Biochemist: This site on a clostridial phosphoesterase mixes exposed hydrophobic side chains with charged ones, several of them arginines. How does a minibinder cover the greasy parts while accommodating the charges?

The target is: MKIGVISDTHRMTRFIDKAIPYLKECDLIIHAGDNVIDSKYIHKMTEVGMMAVRGNCDFEDIEDELEFDIEGKNIFLCHGDKYGVKYNLYQLEKKAREVNADIVVFGHTHTPLVKEKDNILYLNPGSISIPRGVDYRSFIILDINDGKVSINEIRV

The starting binder is: LYEELKKMVEKFEGIQKELKRILKDKEFQKEVAKNLTKREIKVLESLIEEMKEFLEENSDKLKTKEEKELFEEIFEIYKALLILDRLVAVLNQ

Predicted structure:
């Protein structure tokens, strides 16, 4: 299963458009917030199903975190602001253990991250629009097949 | 570029304190959004589009620390305007 992972798009369609050719090839697209309304744009442009959570700049009546299973991997999706991810990952790591996550997807920092700790994979796609701490725009293509997880960080 | 960035920031000089509060204070956000007139909502929508285009055109042209700092300030203003725009849409449903 091929999954697009994008976050912190901030309604900047000029930059979102750079991800569309990759996202069109996905089976599912995950948006980690800021802004949820960009998921409607991405769906319009790709026709691929979307999962999204509310970020700190979002006000839609949807959940601010989700737990779901993809091919036997438990995914915890949040924006990250309620876990203080701009300062450190301790609270997010605690939550990940409490929900028995295999993969954690978050945003908020605009800084890409791929980190494994205690058999939990932590993914932040960065920002396609306004990156921080790096000089590139980014998102992730995640592939889960036969219990194998493959991560491709796309830089644009 | 510096002068263009500076002019954009100066456009909001009179309300910079309120915009920073909008970013932090959930009750203040709602209060401001509830009290926007139809004319003010139209101005907000126009400002957001103008600032979006400005940010999109200039994000790859930043050379100096001063330019990067001004750009970040403009982005913070843009986020405050986006917050109000989304709240107006949600509260008016």
């Amino acid at each position: 299963m091929k999954i697009g992972v994008i976050s912190d798009t901030h309604r900047m369609t000029r930059f979102i458009d750079k991800a569309i050719p990759y996202l069109k090839e996905c089976d599912l697209i995950i948006h980690a917030g800021d802004n949820v309304i960009d998921s409607k744009y991405i769906h319009k442009m790709t026709e691929v199903g979307m999962m999204a959570v509310r970020g700190n700049c979002d006000f839609e009546d949807i959940e601010d975190e989700l737990e779901f299973d993809i091919e036997g991997k438990n995914i915890f999706l949040c924006h990250g602001d309620k876990y203080g991810v701009k300062y450190n990952l301790y609270q997010l790591e605690k939550k990940a253990r409490e929900v028995n996550a295999d993969i954690v997807v978050f945003g908020h920092t605009h800084t890409p991250l791929v980190k494994e700790k205690d058999n939990i994979l932590y993914l932040n796609p960065g920002s396609i629009s306004i990156p921080r701490g790096v000089d590139y725009r980014s998102f992730i293509i995640l592939d889960i097949n036969d219990g194998k997880v493959s991560i491709n960080e796309i830089r644009v | 570029l510096y002068e263009e960035l500076k002019k954009m920031v100066e456009k909001f000089e009179g309300i910079q304190k309120e915009l920073k509060r909008i970013l932090k204070d959930k009750e203040f956000q709602k209060e401001v959004a509830k009290n926007l007139t139809k004319r003010e909502i139209k101005v907000l929508e126009s400002l957001i589009e103008e600032m979006k285009e400005f940010l999109e055109e200039n994000s790859d042209k930043l050379k100096t620390k001063e330019e990067k700092e001004l750009f970040e300030e403009i982005f913070e203003i843009y986020k405050a305007l986006l917050i109000l725009d989304r709240l107006v849409a949600v509260l008016n449903q």

Structural biologist: It lays its fourth and fifth helices across the site. The structures are computed, and every outcome comes from comparing predicted interfaces, with nothing measured.

Biochemist: Binder D85 forms a salt bridge with target R11. Is binding diminished in the D85->Q candidate?

Structural biologist: No, predicted binding is about the same, so the start remains the running best. Glutamine only grazes R11, suggesting that the bridge is dispensable.

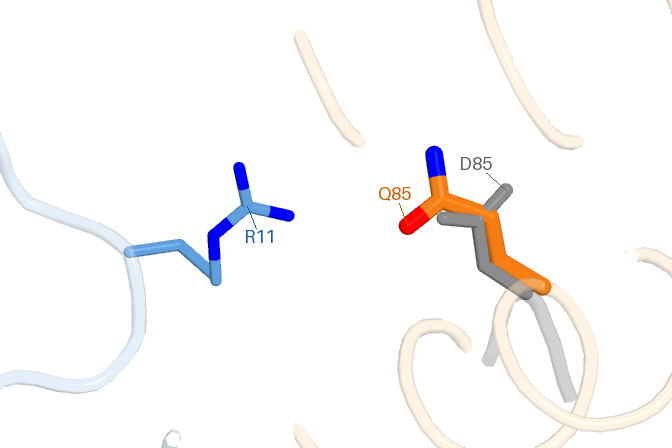
D85->Q beside target R11, with the old side chain gray, the new one orange and target residues blue. Here and below, any dashes link polar atoms that lie close in one sampled model; only those that persist from model to model count as bonds in the text.

Biochemist: Binder D60, in a loop, pairs with target R137. Would D60->P strengthen the grip?

Structural biologist: No, the modelled grip stays roughly where it was. Proline and binder S59 meet target F15, and binder E56 pairs with target R14, perhaps offsetting the lost bridge.

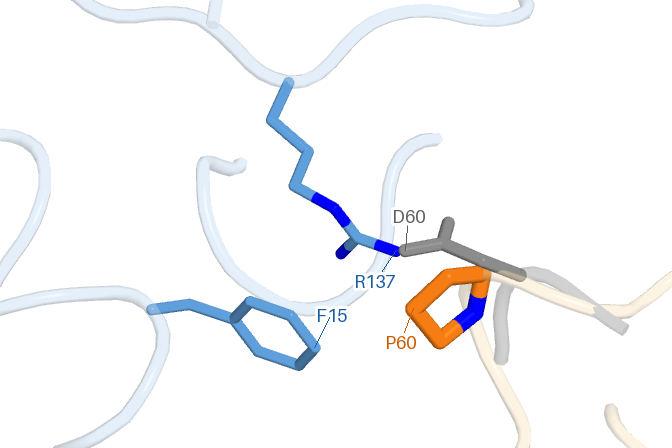
D60->P with target F15 and R137.

Biochemist: Binder L55 touches target M12, K79 touches H10, and R86 and V90 touch F59, with R86 also bridging to target E60. Do L55->I, K79->E, R86->D and V90->L make a weaker binder?

Structural biologist: Yes, weaker in the prediction. D86 pairs with target R11 instead, but the new acids sit near target D34 and D58. Repulsion may contribute, though no change is isolated.

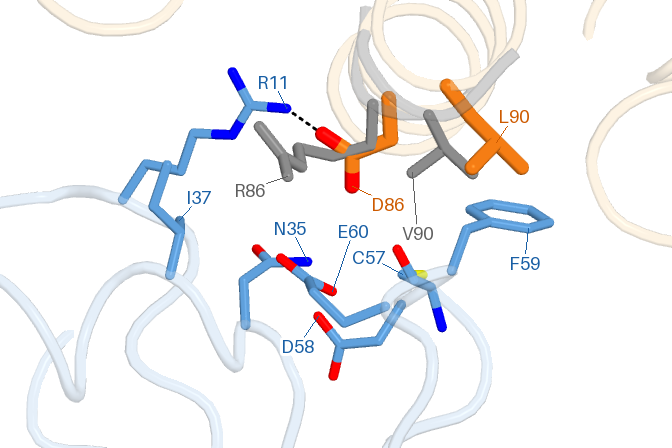
R86->D and V90->L with target R11, D58, F59 and E60.

Biochemist: Binder Q29 grazes target F59, E56 lies against M12, R14 and F15, and E76 and D85 pair with R132 and R11. Is binding diminished by Q29->I, E56->W, E76->W and D85->Y?

Structural biologist: Yes, predicted binding falls. Of the new residues, only W56 keeps steady contact, and it loses target M12 and a hydrogen bond to the R14 backbone. Those losses, or the missing R132 bridge, could be responsible.

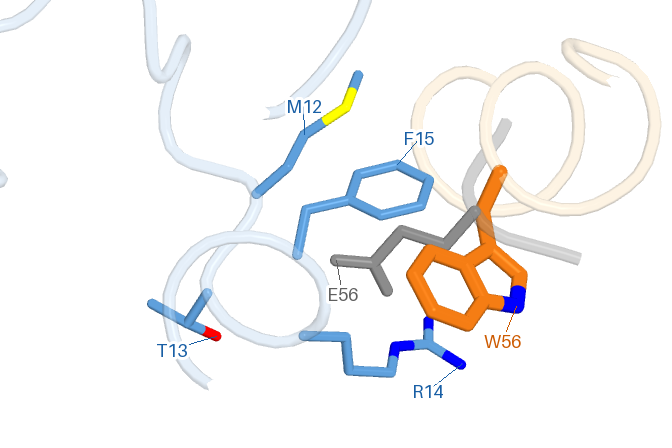
E56->W with target M12, T13, R14 and F15.

Biochemist: Binder K52 hydrogen-bonds to target T13, E56 to the R14 backbone, E72 pairs with R132, and I83 covers C57 and F59. Would K52->S, E56->D, E72->F and I83->R strengthen the grip?

Structural biologist: No, the predicted grip is far weaker. The binder has no reliable placement, so I cannot trace the cause.

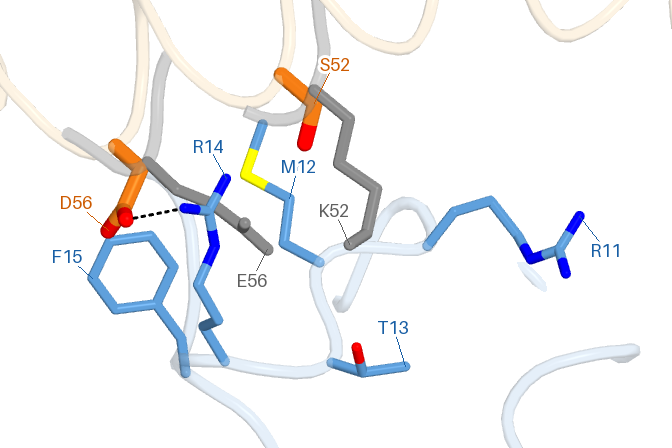
E56->D and K52->S with target R11 through F15.

Biochemist: Binder E66 makes no lasting target contact. Might E66->D give a weaker binder?

Structural biologist: Yes, it is predicted to be weaker, and its placement becomes uncertain. The contacts do not explain this.

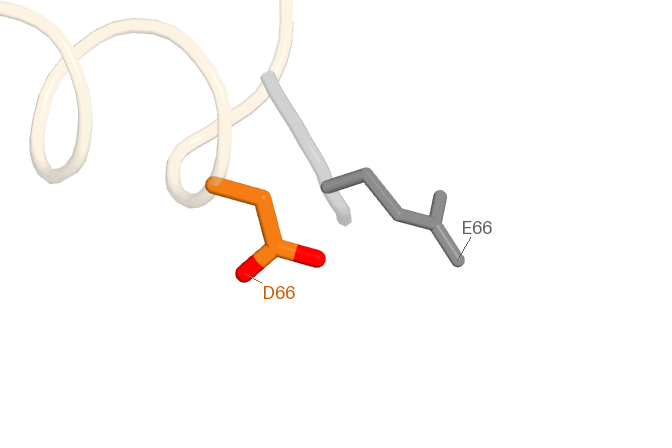
E66->D laid onto the earlier design's pose, with no target residue near enough to draw.

Biochemist: Binder K52, D60, D85 and V90 contact target T13, R137, R11 and F59, respectively. Is binding diminished with K52->A, D60->E, D85->Y and V90->I?

Structural biologist: Yes, greatly, in the prediction. No dependable arrangement emerges, and the blame cannot be divided among the changes.

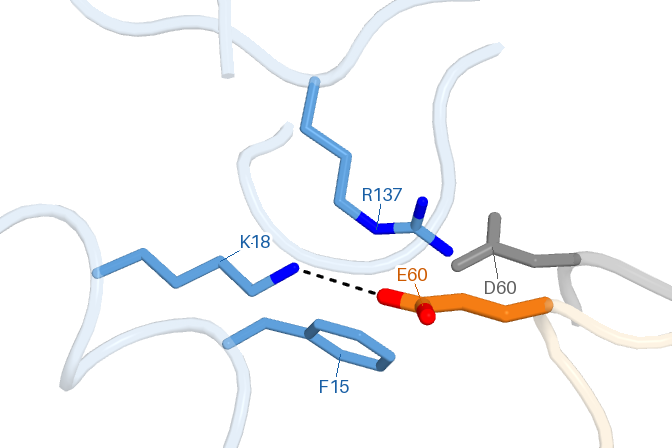
D60->E with target F15, K18 and R137.

Biochemist: Binder E56 rests on target M12, R14 and F15 and bonds to the R14 backbone. Would E56->A alone tighten the grip?

Structural biologist: No, it weakens the modelled grip. Alanine still touches R14 and F15 but loses M12 and the hydrogen bond. Binder F75 also loses M12, and I83 loses target C57. The position probably needs both reach and a polar tip.

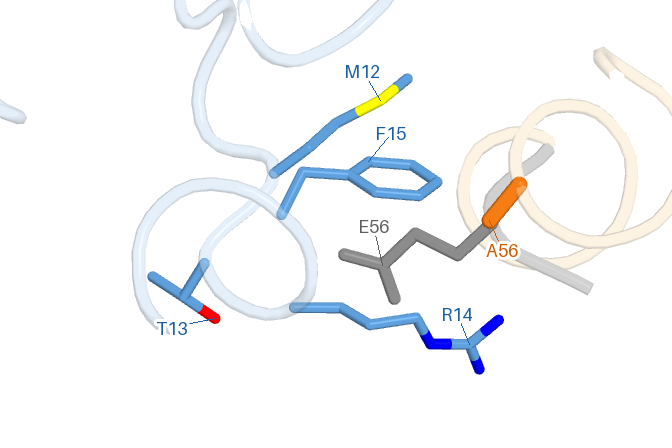
E56->A with target M12, T13, R14 and F15.

Biochemist: Returning to binder D85 and its bridge to target R11, does D85->Y make a weaker binder?

Structural biologist: Not weaker, just about equivalent as computed. Tyrosine makes no steady contact, and binder Y78 slips off target M12. As with glutamine, the bridge seems to matter little.

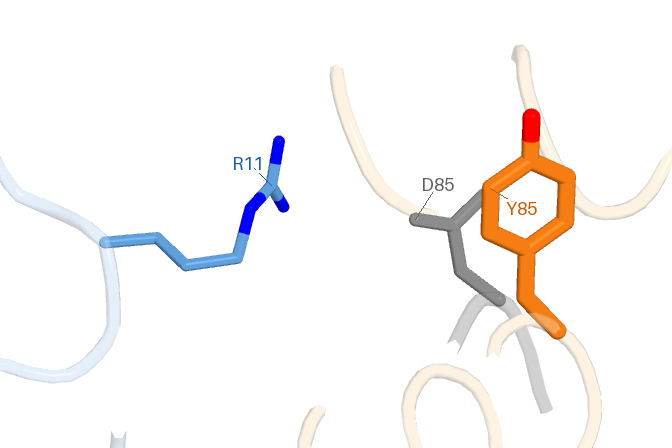
D85->Y with target R11.

Biochemist: Binder R86 lies on target F59 and pairs with target E60. Is binding diminished in the R86->K candidate?

Structural biologist: Yes, predicted binding is diminished. Lysine keeps both contacts, although binder I83 loses target C57. Charge alone seems insufficient; arginine's broad, flat guanidinium group may fit this surface better.

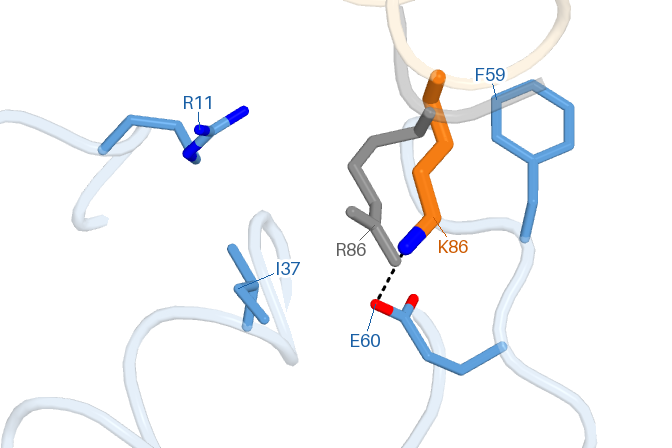
R86->K with target R11, I37, F59 and E60.

Biochemist: Binder F75 nestles among target H10, M12, H110 and I130, while Y78 touches M12 and bonds to the H10 backbone. Binder D60 and R86 bridge to target R137 and E60. Would D60->G, F75->V, Y78->R and R86->A strengthen the grip?

Structural biologist: No, it is predicted to be much weaker, with no trustworthy pose. Losing aromatic packing and salt bridges together plausibly removes too much.

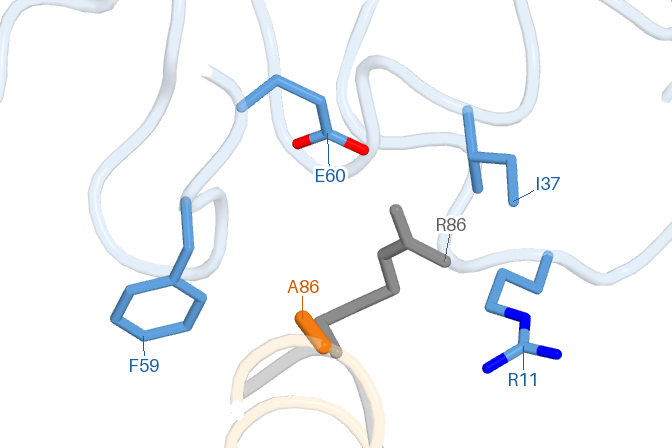
R86->A laid onto the earlier design's pose, with target R11, I37, F59 and E60.

Biochemist: I wonder whether R86->I, replacing that arginine against target F59 and E60, makes a weaker binder.

Structural biologist: Yes, a weaker one by prediction. Isoleucine keeps F59 but cannot pair with E60, so hydrophobic contact alone also seems insufficient.

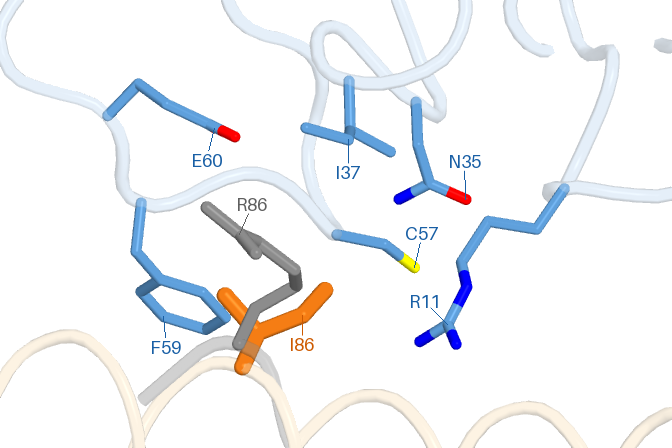
R86->I with target I37, C57, F59 and E60.

Biochemist: Binder K52 hydrogen-bonds to target T13. Is binding diminished with K52->R?

Structural biologist: No, predicted binding is enhanced, and this becomes the running best. Arginine trades the T13 bond for packing against target R11, which loses its bridge to binder D85 and lies near binder R86. Arginines can stack despite their like charges, which might explain the gain.

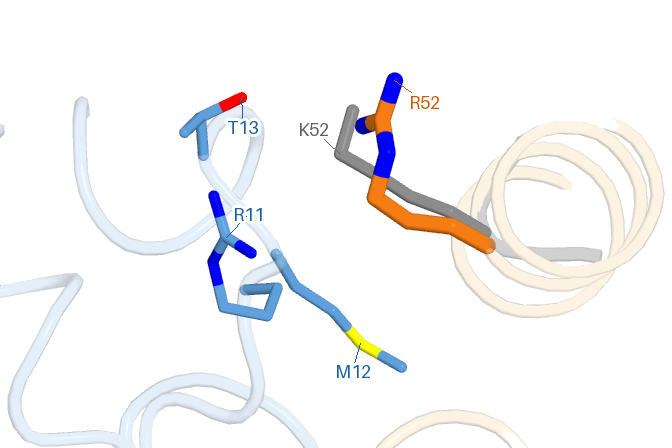
K52->R with target R11, M12 and T13.

Biochemist: With R52 carried forward, binder Q29 just brushes target F59. Would Q29->M strengthen the grip?

Structural biologist: No, computed binding hardly moves, and the change is not kept. Methionine does settle against F59, but may add little where the fifth helix already covers that ring.

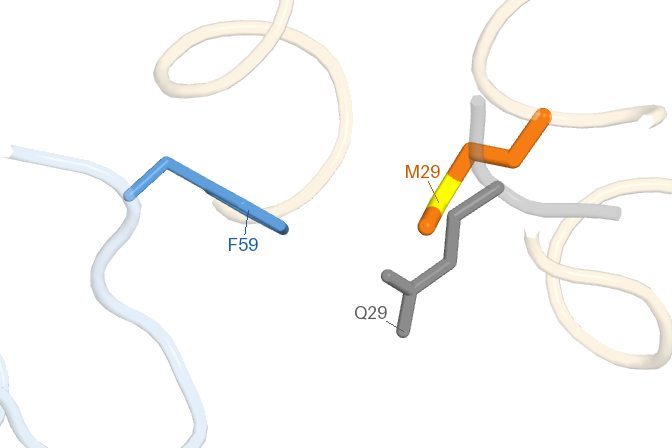
Q29->M with target F59.

Biochemist: Binder E72 forms a salt bridge with target R132. Does E72->M make a weaker binder?

Structural biologist: Stronger, in fact, as predicted, so M72 joins R52 in the running best. Methionine lies against target I130 and R132, and binder R52 gains target M12. Extending the hydrophobic patch probably repays the lost bridge, especially as binder E76 still pairs with R132.

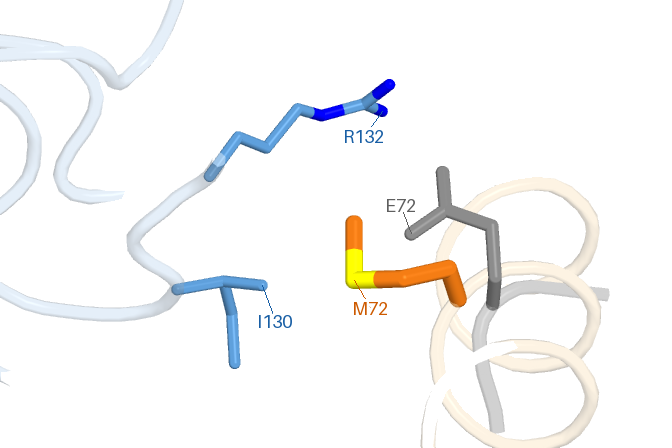
E72->M with target I130 and R132.

Biochemist: Binder D60 pairs with target R137, M72 covers I130 and R132, R86 contacts I37, F59 and E60, and L87 touches F59. Is binding diminished with D60->P, M72->E, R86->E and L87->E?

Structural biologist: Yes, sharply in the prediction, with no settled pose. This undoes the methionine gain, and acids facing target F59 and E60 probably add to the cost.

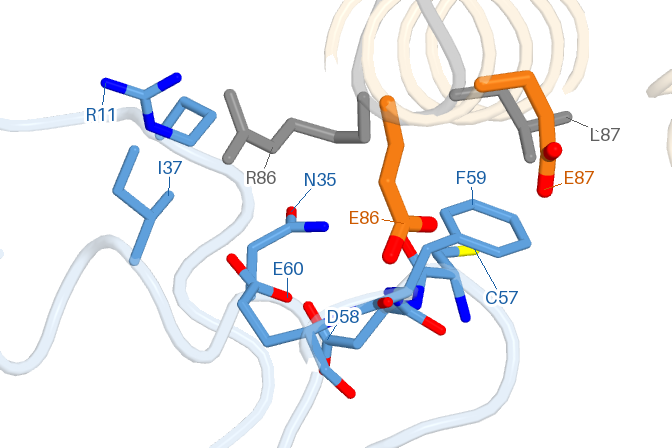
R86->E and L87->E laid onto the earlier design's pose, with target I37, D58, F59 and E60.

Biochemist: Binder E56 touches target M12, R14 and F15, and S59 hydrogen-bonds to R137. Binder E4 and L91 have no steady target partners. Would E4->K, E56->Q, S59->A and L91->M strengthen the grip?

Structural biologist: Yes, predicted binding strengthens, and all four enter the running best. Q56 keeps the packing and bonds to the backbone of target T13 and R14, while A59 meets F15. Binder R52 exchanges target M12 for a bond to T13, and binder E53 pairs with R14. K4 and M91 still make no steady contact. An amide both donates and accepts hydrogen bonds, which may suit that backbone, but no single change can take the credit.

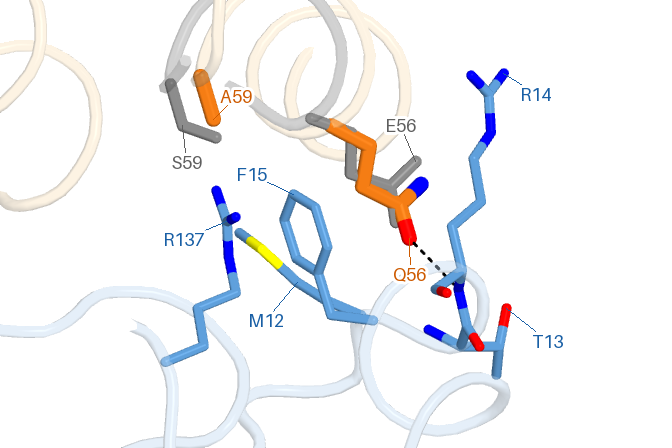
E56->Q and S59->A with target M12 through F15 and R137.

Biochemist: Binder R52 holds target R11 and T13, L55 touches M12, F75 sits among H10, M12, H110 and I130, and E76 pairs with R132. Do R52->M, L55->Y, F75->V and E76->H make a weaker binder?

Structural biologist: Yes, far weaker as modelled, with no convincing placement. Both candidates containing F75->V fare badly, hinting that the ring matters, though that change never appears alone.

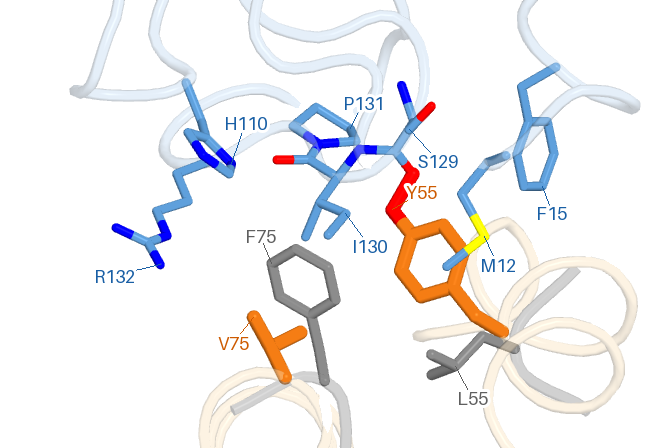
F75->V and L55->Y with target M12, F15, H110, I130 and R132.

Biochemist: Which design is best overall?

Structural biologist: The one carrying E4->K, K52->R, E56->Q, S59->A, E72->M and L91->M. It is predicted to bind far better than the start, with a confidently modelled interface.

Its sequence is: LYEKLKKMVEKFEGIQKELKRILKDKEFQKEVAKNLTKREIKVLESLIEEMREFLQENADKLKTKEEKELFMEIFEIYKALLILDRLVAVMNQ

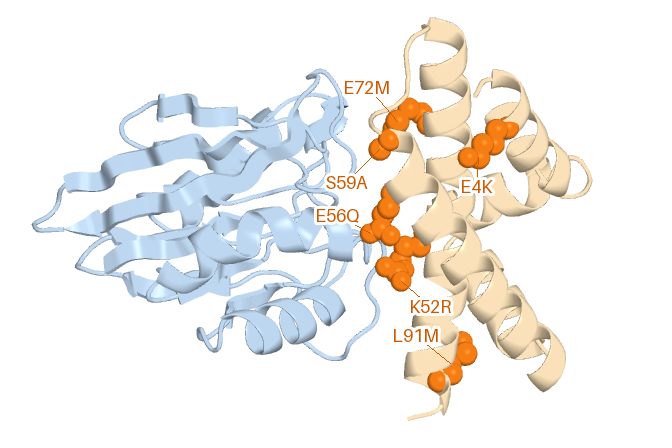
The whole final complex, with the target pale blue, the binder pale orange and side chains that differ from the start as orange spheres.

Biochemist: What does this target want from a binder?

Structural biologist: The predictions favor a hydrophobic center with long polar side chains around it. Binder L55, F75 and Y78 cover target M12, while F71, M72 and F75 cover I130, and I83, L87 and V90 cover F59. Most of that rests on contacts alone, but single changes support methionine over glutamate at binder position 72, arginine over lysine at 52, and arginine over lysine or isoleucine at 86. Position 56 seems to want a polar side chain that reaches the target backbone, with glutamine favored in a group that includes A59.

The predictions argue against trimming 56 to alanine and, less directly, against removing the central aromatics or placing acids near target D34, D58 and E60. A salt bridge is not automatically worth keeping: the one at binder position 85 appears expendable, and the one at 72 is better traded for packing.